Target, an antibiotic biosynthesis monooxygenase domain protein: MIARVWHGATKPQHADAYESMLKPELLPGLSKIAGYKGSYFLRRDLGQEVEFITMIFWESLDALKAFAGPDYELSIIPEERRQYLSKHDEKAAHYEVVSQASPLAR

Starting binder, a nanobody: EVQLLESGGGEVQPGGSLRLSCAASGFTVSDYYMSWYRQAPGKQREWVSTINTEGGTYYAESVKGRFTISRDNAKNTLYLQMSSLRAEDTAVYYCAKRRPNLNFPKRDNISWGQGTLVTVKP

Predicted starting complex, target first:
Amino acid sequence: MIARVWHGATKPQHADAYESMLKPELLPGLSKIAGYKGSYFLRRDLGQEVEFITMIFWESLDALKAFAGPDYELSIIPEERRQYLSKHDEKAAHYEVVSQASPLAR
Amino acid sequence: EVQLLESGGGEVQPGGSLRLSCAASGFTVSDYYMSWYRQAPGKQREWVSTINTEGGTYYAESVKGRFTISRDNAKNTLYLQMSSLRAEDTAVYYCAKRRPNLNFPKRDNISWGQGTLVTVKP
Repeated sequence: MIARVWHGATKPQHADAYESMLKPELLPGLSKIAGYKGSYFLRRDLGQEVEFITMIFWESLDALKAFAGPDYELSIIPEERRQYLSKHDEKAAHYEVVSQASPLAR
Repeated sequence: EVQLLESGGGEVQPGGSLRLSCAASGFTVSDYYMSWYRQAPGKQREWVSTINTEGGTYYAESVKGRFTISRDNAKNTLYLQMSSLRAEDTAVYYCAKRRPNLNFPKRDNISWGQGTLVTVKP
């Protein structure tokens, strides 16, 4: 299982608008993709900025590559969300999930 | 074959209204993210509005409250209702078929229409 991790930030006045897009835009699109295994969308208020992290889980690197193509590390942010971002990762980081400690993970 | 045919452009006075249409063929508009872009003379093409597969709508801050994107799934047609038009809205407007709104690089399948000119007289 692969975790794709991405970071972005907004100015405080844009954070609620940005957050409101994550559920209705990302979840329905992702849930229909072969090899998708789940997501966490995280927010942290830091005063001058609000940080957002997306963690998207994939059955395998091959499943991710089949969806994202050979340049799978690149993050191309749609304009709808990008307009609110003050900074963001150009490339997502990819981690092998080596252990799970959750009541839902079996 | 994917085709996007824009219409409804023209000349208007400041404060005026226009409705742009984009007739689509070769695909179903409700299966894709559909967008309007515009390009003013000497400027880069800029995003204006998007409607997602579930009917959610998004706008660039410069057009919020003045423009409304919509679609008619029975006619397979995308619309942009523009009101309170300003001189800075003068541009060629393009309809675009896009991939779902995801942070991934495989987006080579953006298909563009031919554009329709909107001129707001000074």

The site combines a helical stretch of the target around M21 and L30, a hydrophobic cluster including I56, W58, L64 and F67, and a loop leading into the charged E79, E80 and R81. The nanobody meets it with CDR2, CDR3 and part of its framework. Numbering is sequential along each chain, with no antibody scheme, and all substitutions are in the binder. Every structure and binding effect here comes from computation, not measurement. Each round starts from the best design so far, called the parent sequence.

## Round 1

Hypothetically, would N101L make this binder worse at binding the target, or better?

Result: Better, by prediction, and it joins the parent sequence. In CDR3, N101 lies against target P78 and hydrogen-bonds to R81. Leucine instead rests on target G29 and F67, suggesting that hydrophobic contact repays the lost bonds. Binder Y33 also gains a hydrogen bond to target E25.

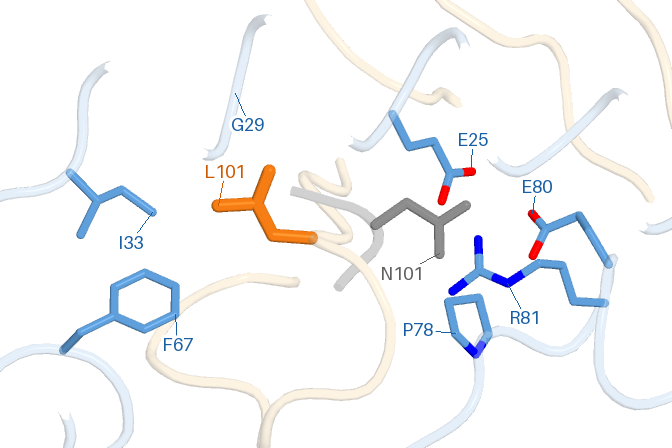
N101L near target G29, F67, P78 and R81, with the old side chain gray, the new one orange and target residues blue. Throughout, dashed lines are the polar contacts of just the one model drawn; the description keeps to bonds found in a majority of the models.

## Round 2

True or false: the Y33A variant would outperform the parent sequence in binding.

Result: False; it is predicted to underperform. Y33, in CDR1, leans on target E25 and hydrogen-bonds to it, while alanine makes no lasting contact. In this parent, the tyrosine's reach appears useful.

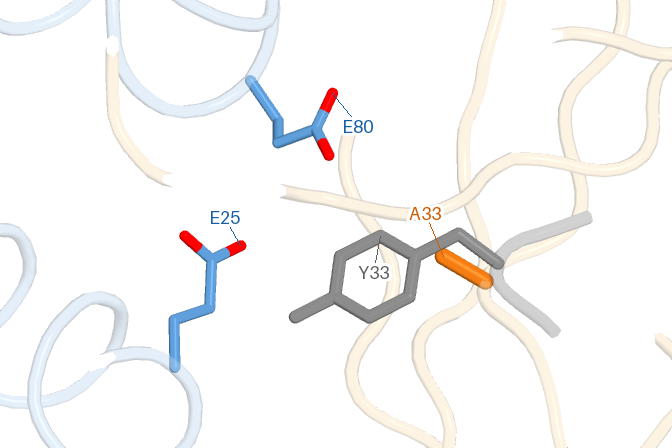
Y33A beside target E25 and E80.

## Round 3

T50N: keep or toss, binding-wise?

Result: Toss; predicted binding worsens sharply. T50, in CDR2, touches and hydrogen-bonds to target E80. Asparagine can also donate hydrogen bonds, but the variant cannot be placed reliably on the target, so no contacts explain the loss.

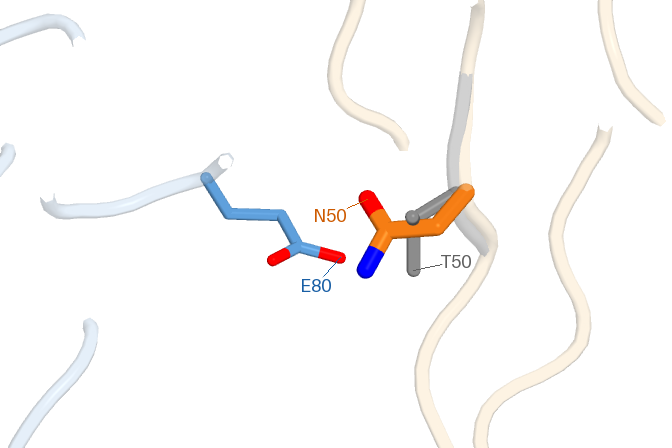
T50N overlaid on the parent's pose, beside target E80.

## Round 4

Would T50V+E54Y+N103V make binding worse or better?

Result: Worse, as modelled. V50 still touches target E80 but lacks the hydroxyl to bond with it, while Y54 in CDR2 makes fuller contact with target P24. In CDR3, V103 loses the asparagine's hydrogen bonds to target I76 and R81, and neighbouring F104 leaves target I56 and L64. The lost bonds may matter, but no single substitution can be blamed.

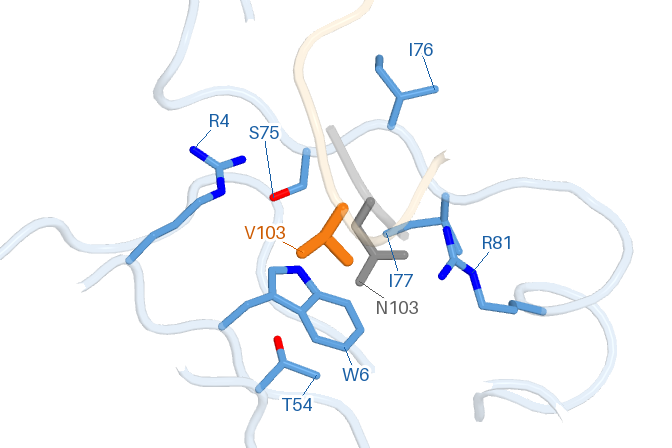
N103V among target R4, I76, I77 and R81.

## Round 5

True or false: V29I+Y58F+P100F would bind better than the parent sequence.

Result: True, by prediction, and all three are carried forward. In CDR2, Y58 contacts target M21 and E80, whereas F58 settles on A17, S20 and M21. In CDR3, P100 only grazes target P78, whereas F100 reaches E25, L30 and I33. Position 29 makes no steady contact either way. Target E80 also exchanges its hydrogen bond with binder T50 for one with Y37. Both new rings plausibly help, though this round cannot divide the credit.

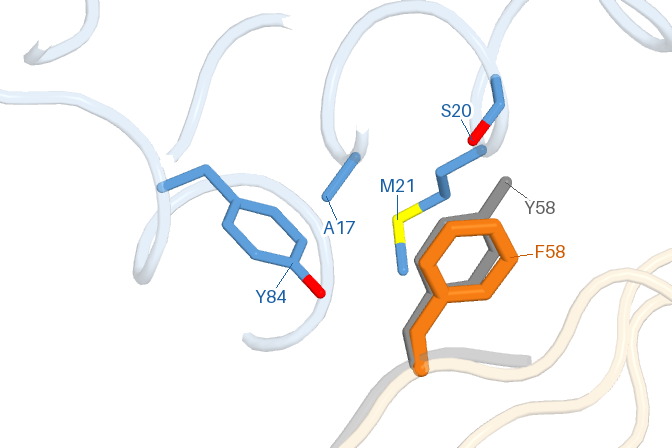
Y58F near target A17, S20 and M21, with the old binder overlaid on the new pose.

## Round 6

F58S: keep or toss?

Result: Toss; computed binding is far worse. Serine is small and polar, and probably cannot cover target A17, S20 and M21 as the ring does. With no trustworthy bound structure for the variant, that reading stays tentative.

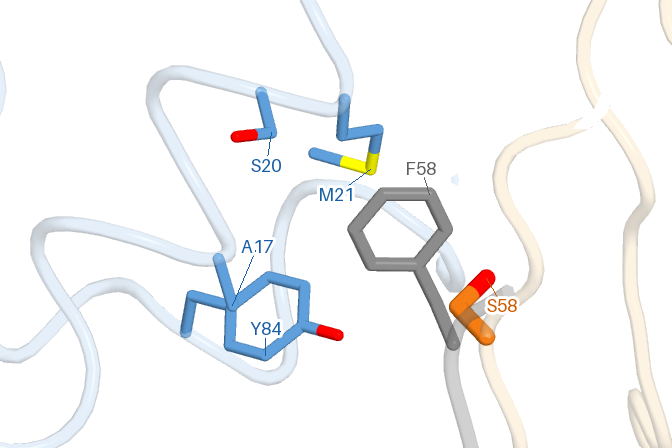
F58S with target A17, S20, M21 and Y84.

## Round 7

Would N103Y leave the nanobody worse or better at binding?

Result: Worse, in the prediction. N103 fits against target W6, I77 and R81, with backbone hydrogen bonds to R4 and I76. Tyrosine contacts target R4 and T54 but makes neither bond. The larger side chain may push the loop out of its close fit.

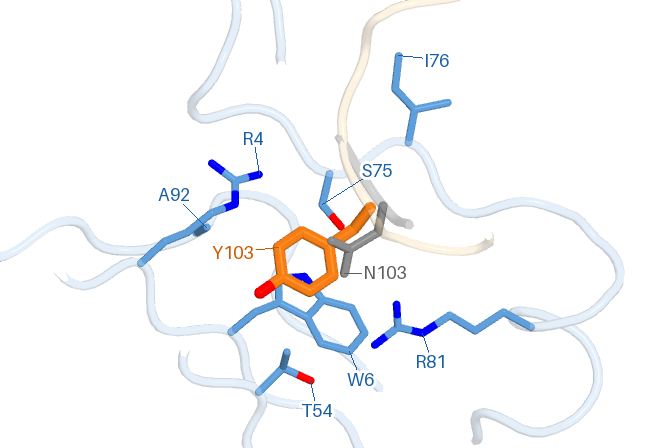
N103Y among target R4, W6, T54, I76 and R81.

## Round 8

True or false: F58I would outperform the parent sequence.

Result: False; it is expected to bind far worse. Isoleucine keeps target M21 but exchanges A17 and S20 for E80 and Y84. Being hydrophobic is apparently not enough here, and a flat ring may suit this helix better than a branched chain.

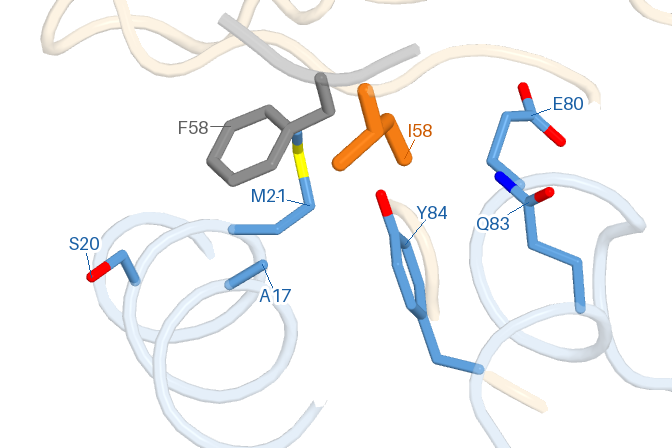
F58I near target A17, S20, M21, E80 and Y84.

## Round 9

F100P: keep or toss, as far as binding goes?

Result: Toss; modelled binding falls steeply. Restoring proline replaces contacts to target E25, L30 and I33 with one to P78, and binder Y37 loses its hydrogen bond to target E80. This reversal isolates one part of round 5 and shows that F100 contributes, perhaps through both its surface and a less constrained backbone.

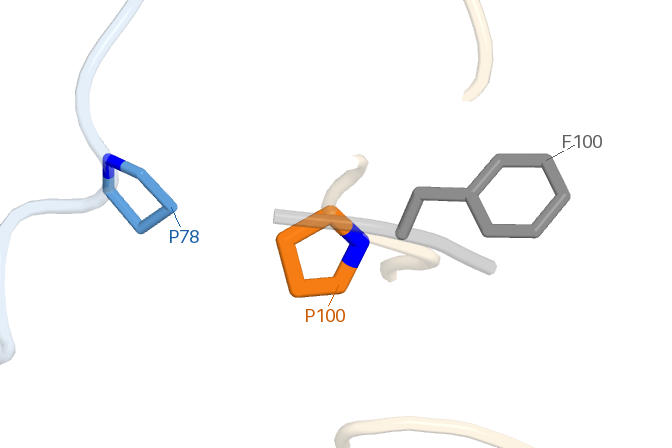
F100P beside target P78, with the old binder overlaid on the new pose.

## Round 10

Hypothetically, would T50H+E54M+F104L weaken binding or strengthen it?

Result: Weaken it greatly, by prediction. H50 sits more fully on target M21 and E80, while M54 only brushes P24, where the glutamate rests. In CDR3, L104 retains target R4, F67 and A68 but loses I56, W58 and L64. Underfilling that hydrophobic cluster is a plausible cost, though the three effects cannot be separated.

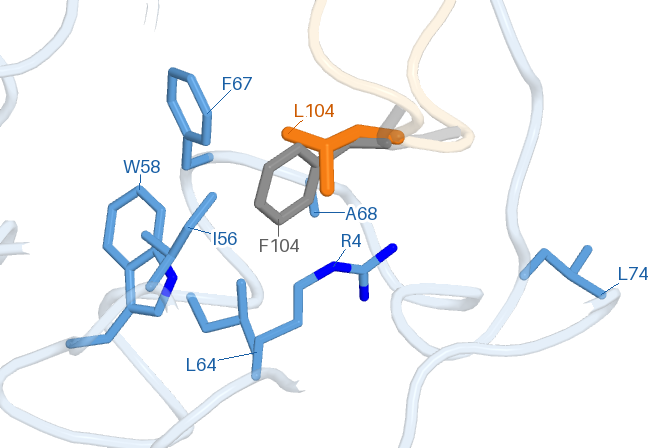
F104L among target R4, I56, W58, L64, F67 and A68.

## Round 11

True or false: the F100H variant would beat the parent sequence at binding.

Result: False; it is computed to do worse. Histidine contacts target F67 in place of E25, L30 and I33. Its smaller, more polar ring probably suits this largely nonpolar patch less well, although it costs less than proline.

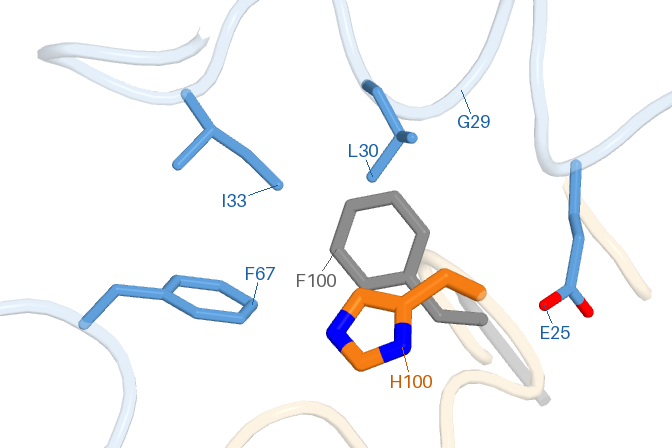
F100H near target E25, L30, I33 and F67.

## Round 12

F58Y: keep it or toss it?

Result: Toss; predicted binding worsens. Tyrosine returns to target M21 and E80, leaving A17 and S20. The only chemical difference is a hydroxyl, which seems to keep the ring from the seat that phenylalanine takes. So F58 also has a share in the gain of round 5.

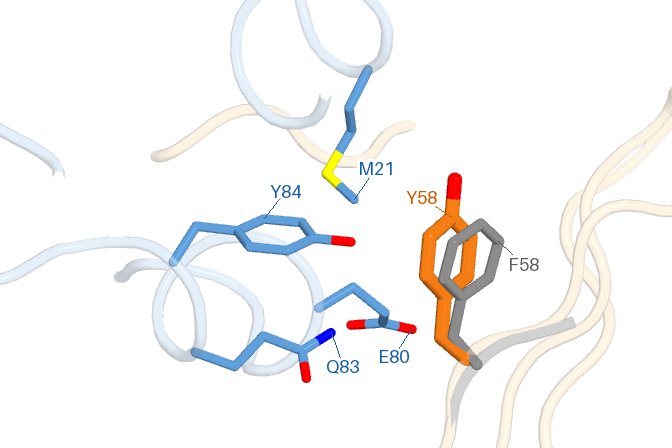
F58Y near target M21, E80, Q83 and Y84, with the old binder overlaid on the new pose.

## Round 13

Would E54G+F100P+R107K make this a worse binder or a better one?

Result: Far worse, as computed. G54 loses target P24, P100 keeps target E25 but loses L30 and I33, and K107 in CDR3 gives up the arginine's contact with target F67. Proline alone is very costly in round 9, so we learn little about the other two.

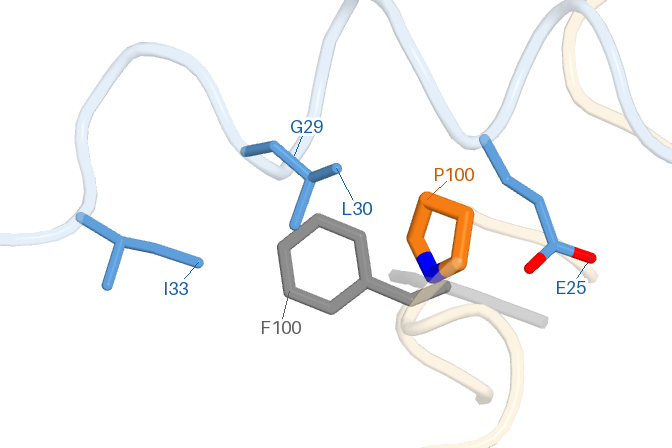
F100P with target E25, G29, L30 and I33.

## Round 14

True or false: Y59F would outperform the parent sequence in binding.

Result: False; the two are predicted roughly to tie, and Y59 stays. This CDR2 tyrosine hydrogen-bonds to target Q83 through its backbone, while phenylalanine only skims Q83 and Y84. Neither that bond nor the hydroxyl appears to count for much.

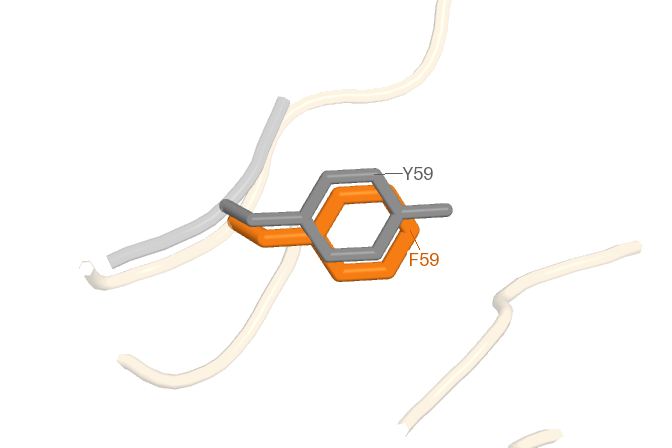
Y59F, with no target residue near enough to draw.

## Round 15

Y33A, on the current parent sequence: keep or toss?

Result: Keep; predicted binding improves, and A33 is carried forward. Here Y33 lies on target M21 and E25 and bonds to the M21 backbone, whereas alanine scarcely reaches E25. The surroundings rearrange, however. Binder S35 and R98 gain contact with target E80, and binder Y37 with E79. Binder L101 now lies on target M21, E25 and E80, and F100 shifts to target F67.

Removing the ring may make room for this fit. The same substitution loses in round 2, so its effect depends on the changes adopted in round 5.

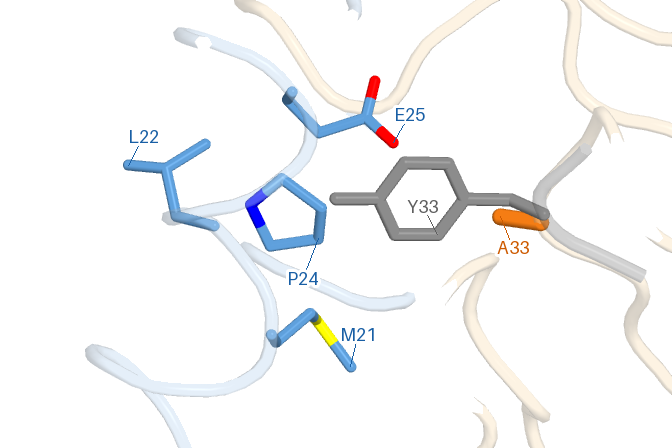
Y33A beside target M21, L22, P24 and E25.

## Round 16

Hypothetically, would S35R+F100Y+L101D make binding worse or better?

Result: Much worse, by prediction. In CDR1, R35 replaces serine's hydrogen bond to target E80 with salt bridges to E25 and E80, and Y100 adds target G29, L30 and I33 to F67. D101 pairs with target R81, but puts a negative charge near E25 and E80, where leucine fits without one. Binder Y37 also loses target E79 and E80. Repulsion and crowding may outweigh the new contacts, though no substitution is tested alone.

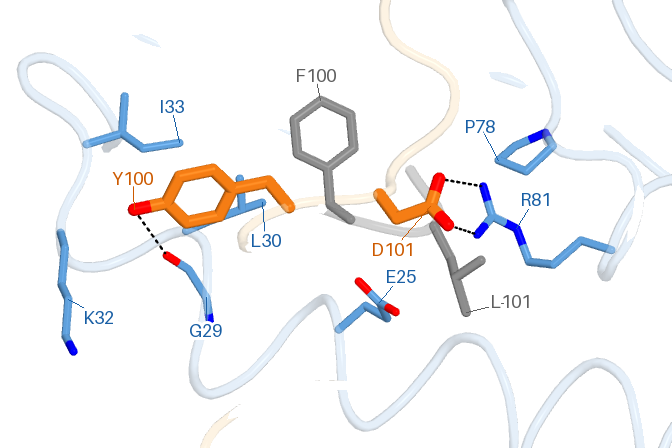
F100Y+L101D near target E25, G29, L30, I33 and R81.

## Round 17

True or false: with A33 in place, F58Y would outperform the parent sequence.

Result: False; its modelled binding is far worse. Tyrosine again leaves target A17 and S20, now touching M21, E80 and Y84. Target E80 gains hydrogen bonds from binder W47 and T50 but loses the one from S35. The preference for phenylalanine holds in both backgrounds and is stronger here.

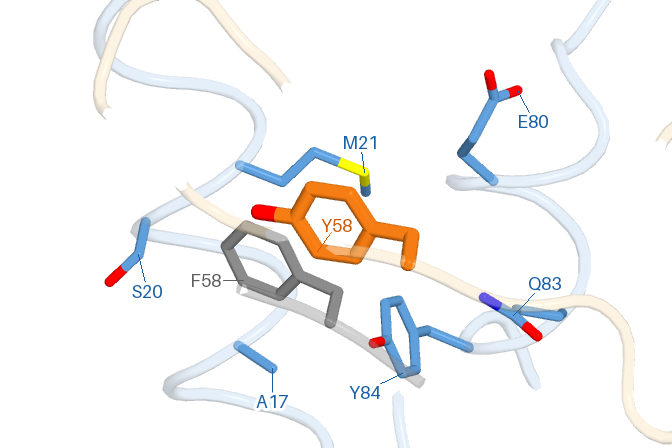
F58Y among target A17, S20, M21, E80 and Y84.

## What this target wants

The best design comes from round 15 and carries V29I+Y33A+Y58F+P100F+N101L. It is predicted to bind far better than the start, with a confidently modelled interface.

Final sequence: EVQLLESGGGEVQPGGSLRLSCAASGFTISDYAMSWYRQAPGKQREWVSTINTEGGTFYAESVKGRFTISRDNAKNTLYLQMSSLRAEDTAVYYCAKRRFLLNFPKRDNISWGQGTLVTVKP

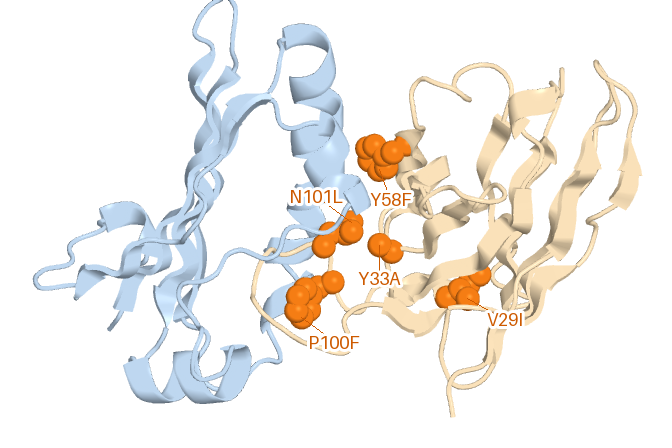
The whole final complex, with the target pale blue, the binder pale orange and side chains that differ from the start as orange spheres.

The predictions favor hydrophobic side chains of particular shapes. Binder position 58 wants phenylalanine against target A17, S20 and M21, with serine, isoleucine and even tyrosine doing worse. Position 100 prefers phenylalanine to histidine and especially to proline, and position 101 prefers leucine to asparagine. Further along CDR3, compact N103 bonds to target R4, S75 and I76, while F104 fills the cluster of target I56, W58, L64 and F67. Both look worth keeping, though F104 is only changed in combination.

The predicted interface also surrounds target E80 with polar partners: hydrogen bonds from binder S35 and Y37, and a salt bridge from R98. Nearby, no variant replacing binder T50 improves on its parent. Alanine is favored at binder position 33, but only once the substitutions of round 5 are present. Position 59 tolerates phenylalanine, and the separate value of I29 is unknown.

The predictions argue against a bulky ring at 103 and, less certainly, against an acid at 101 beside the target's glutamates. They also suggest judging each side chain in its current surroundings, since a new salt bridge need not bring a gain, and removing a contact can.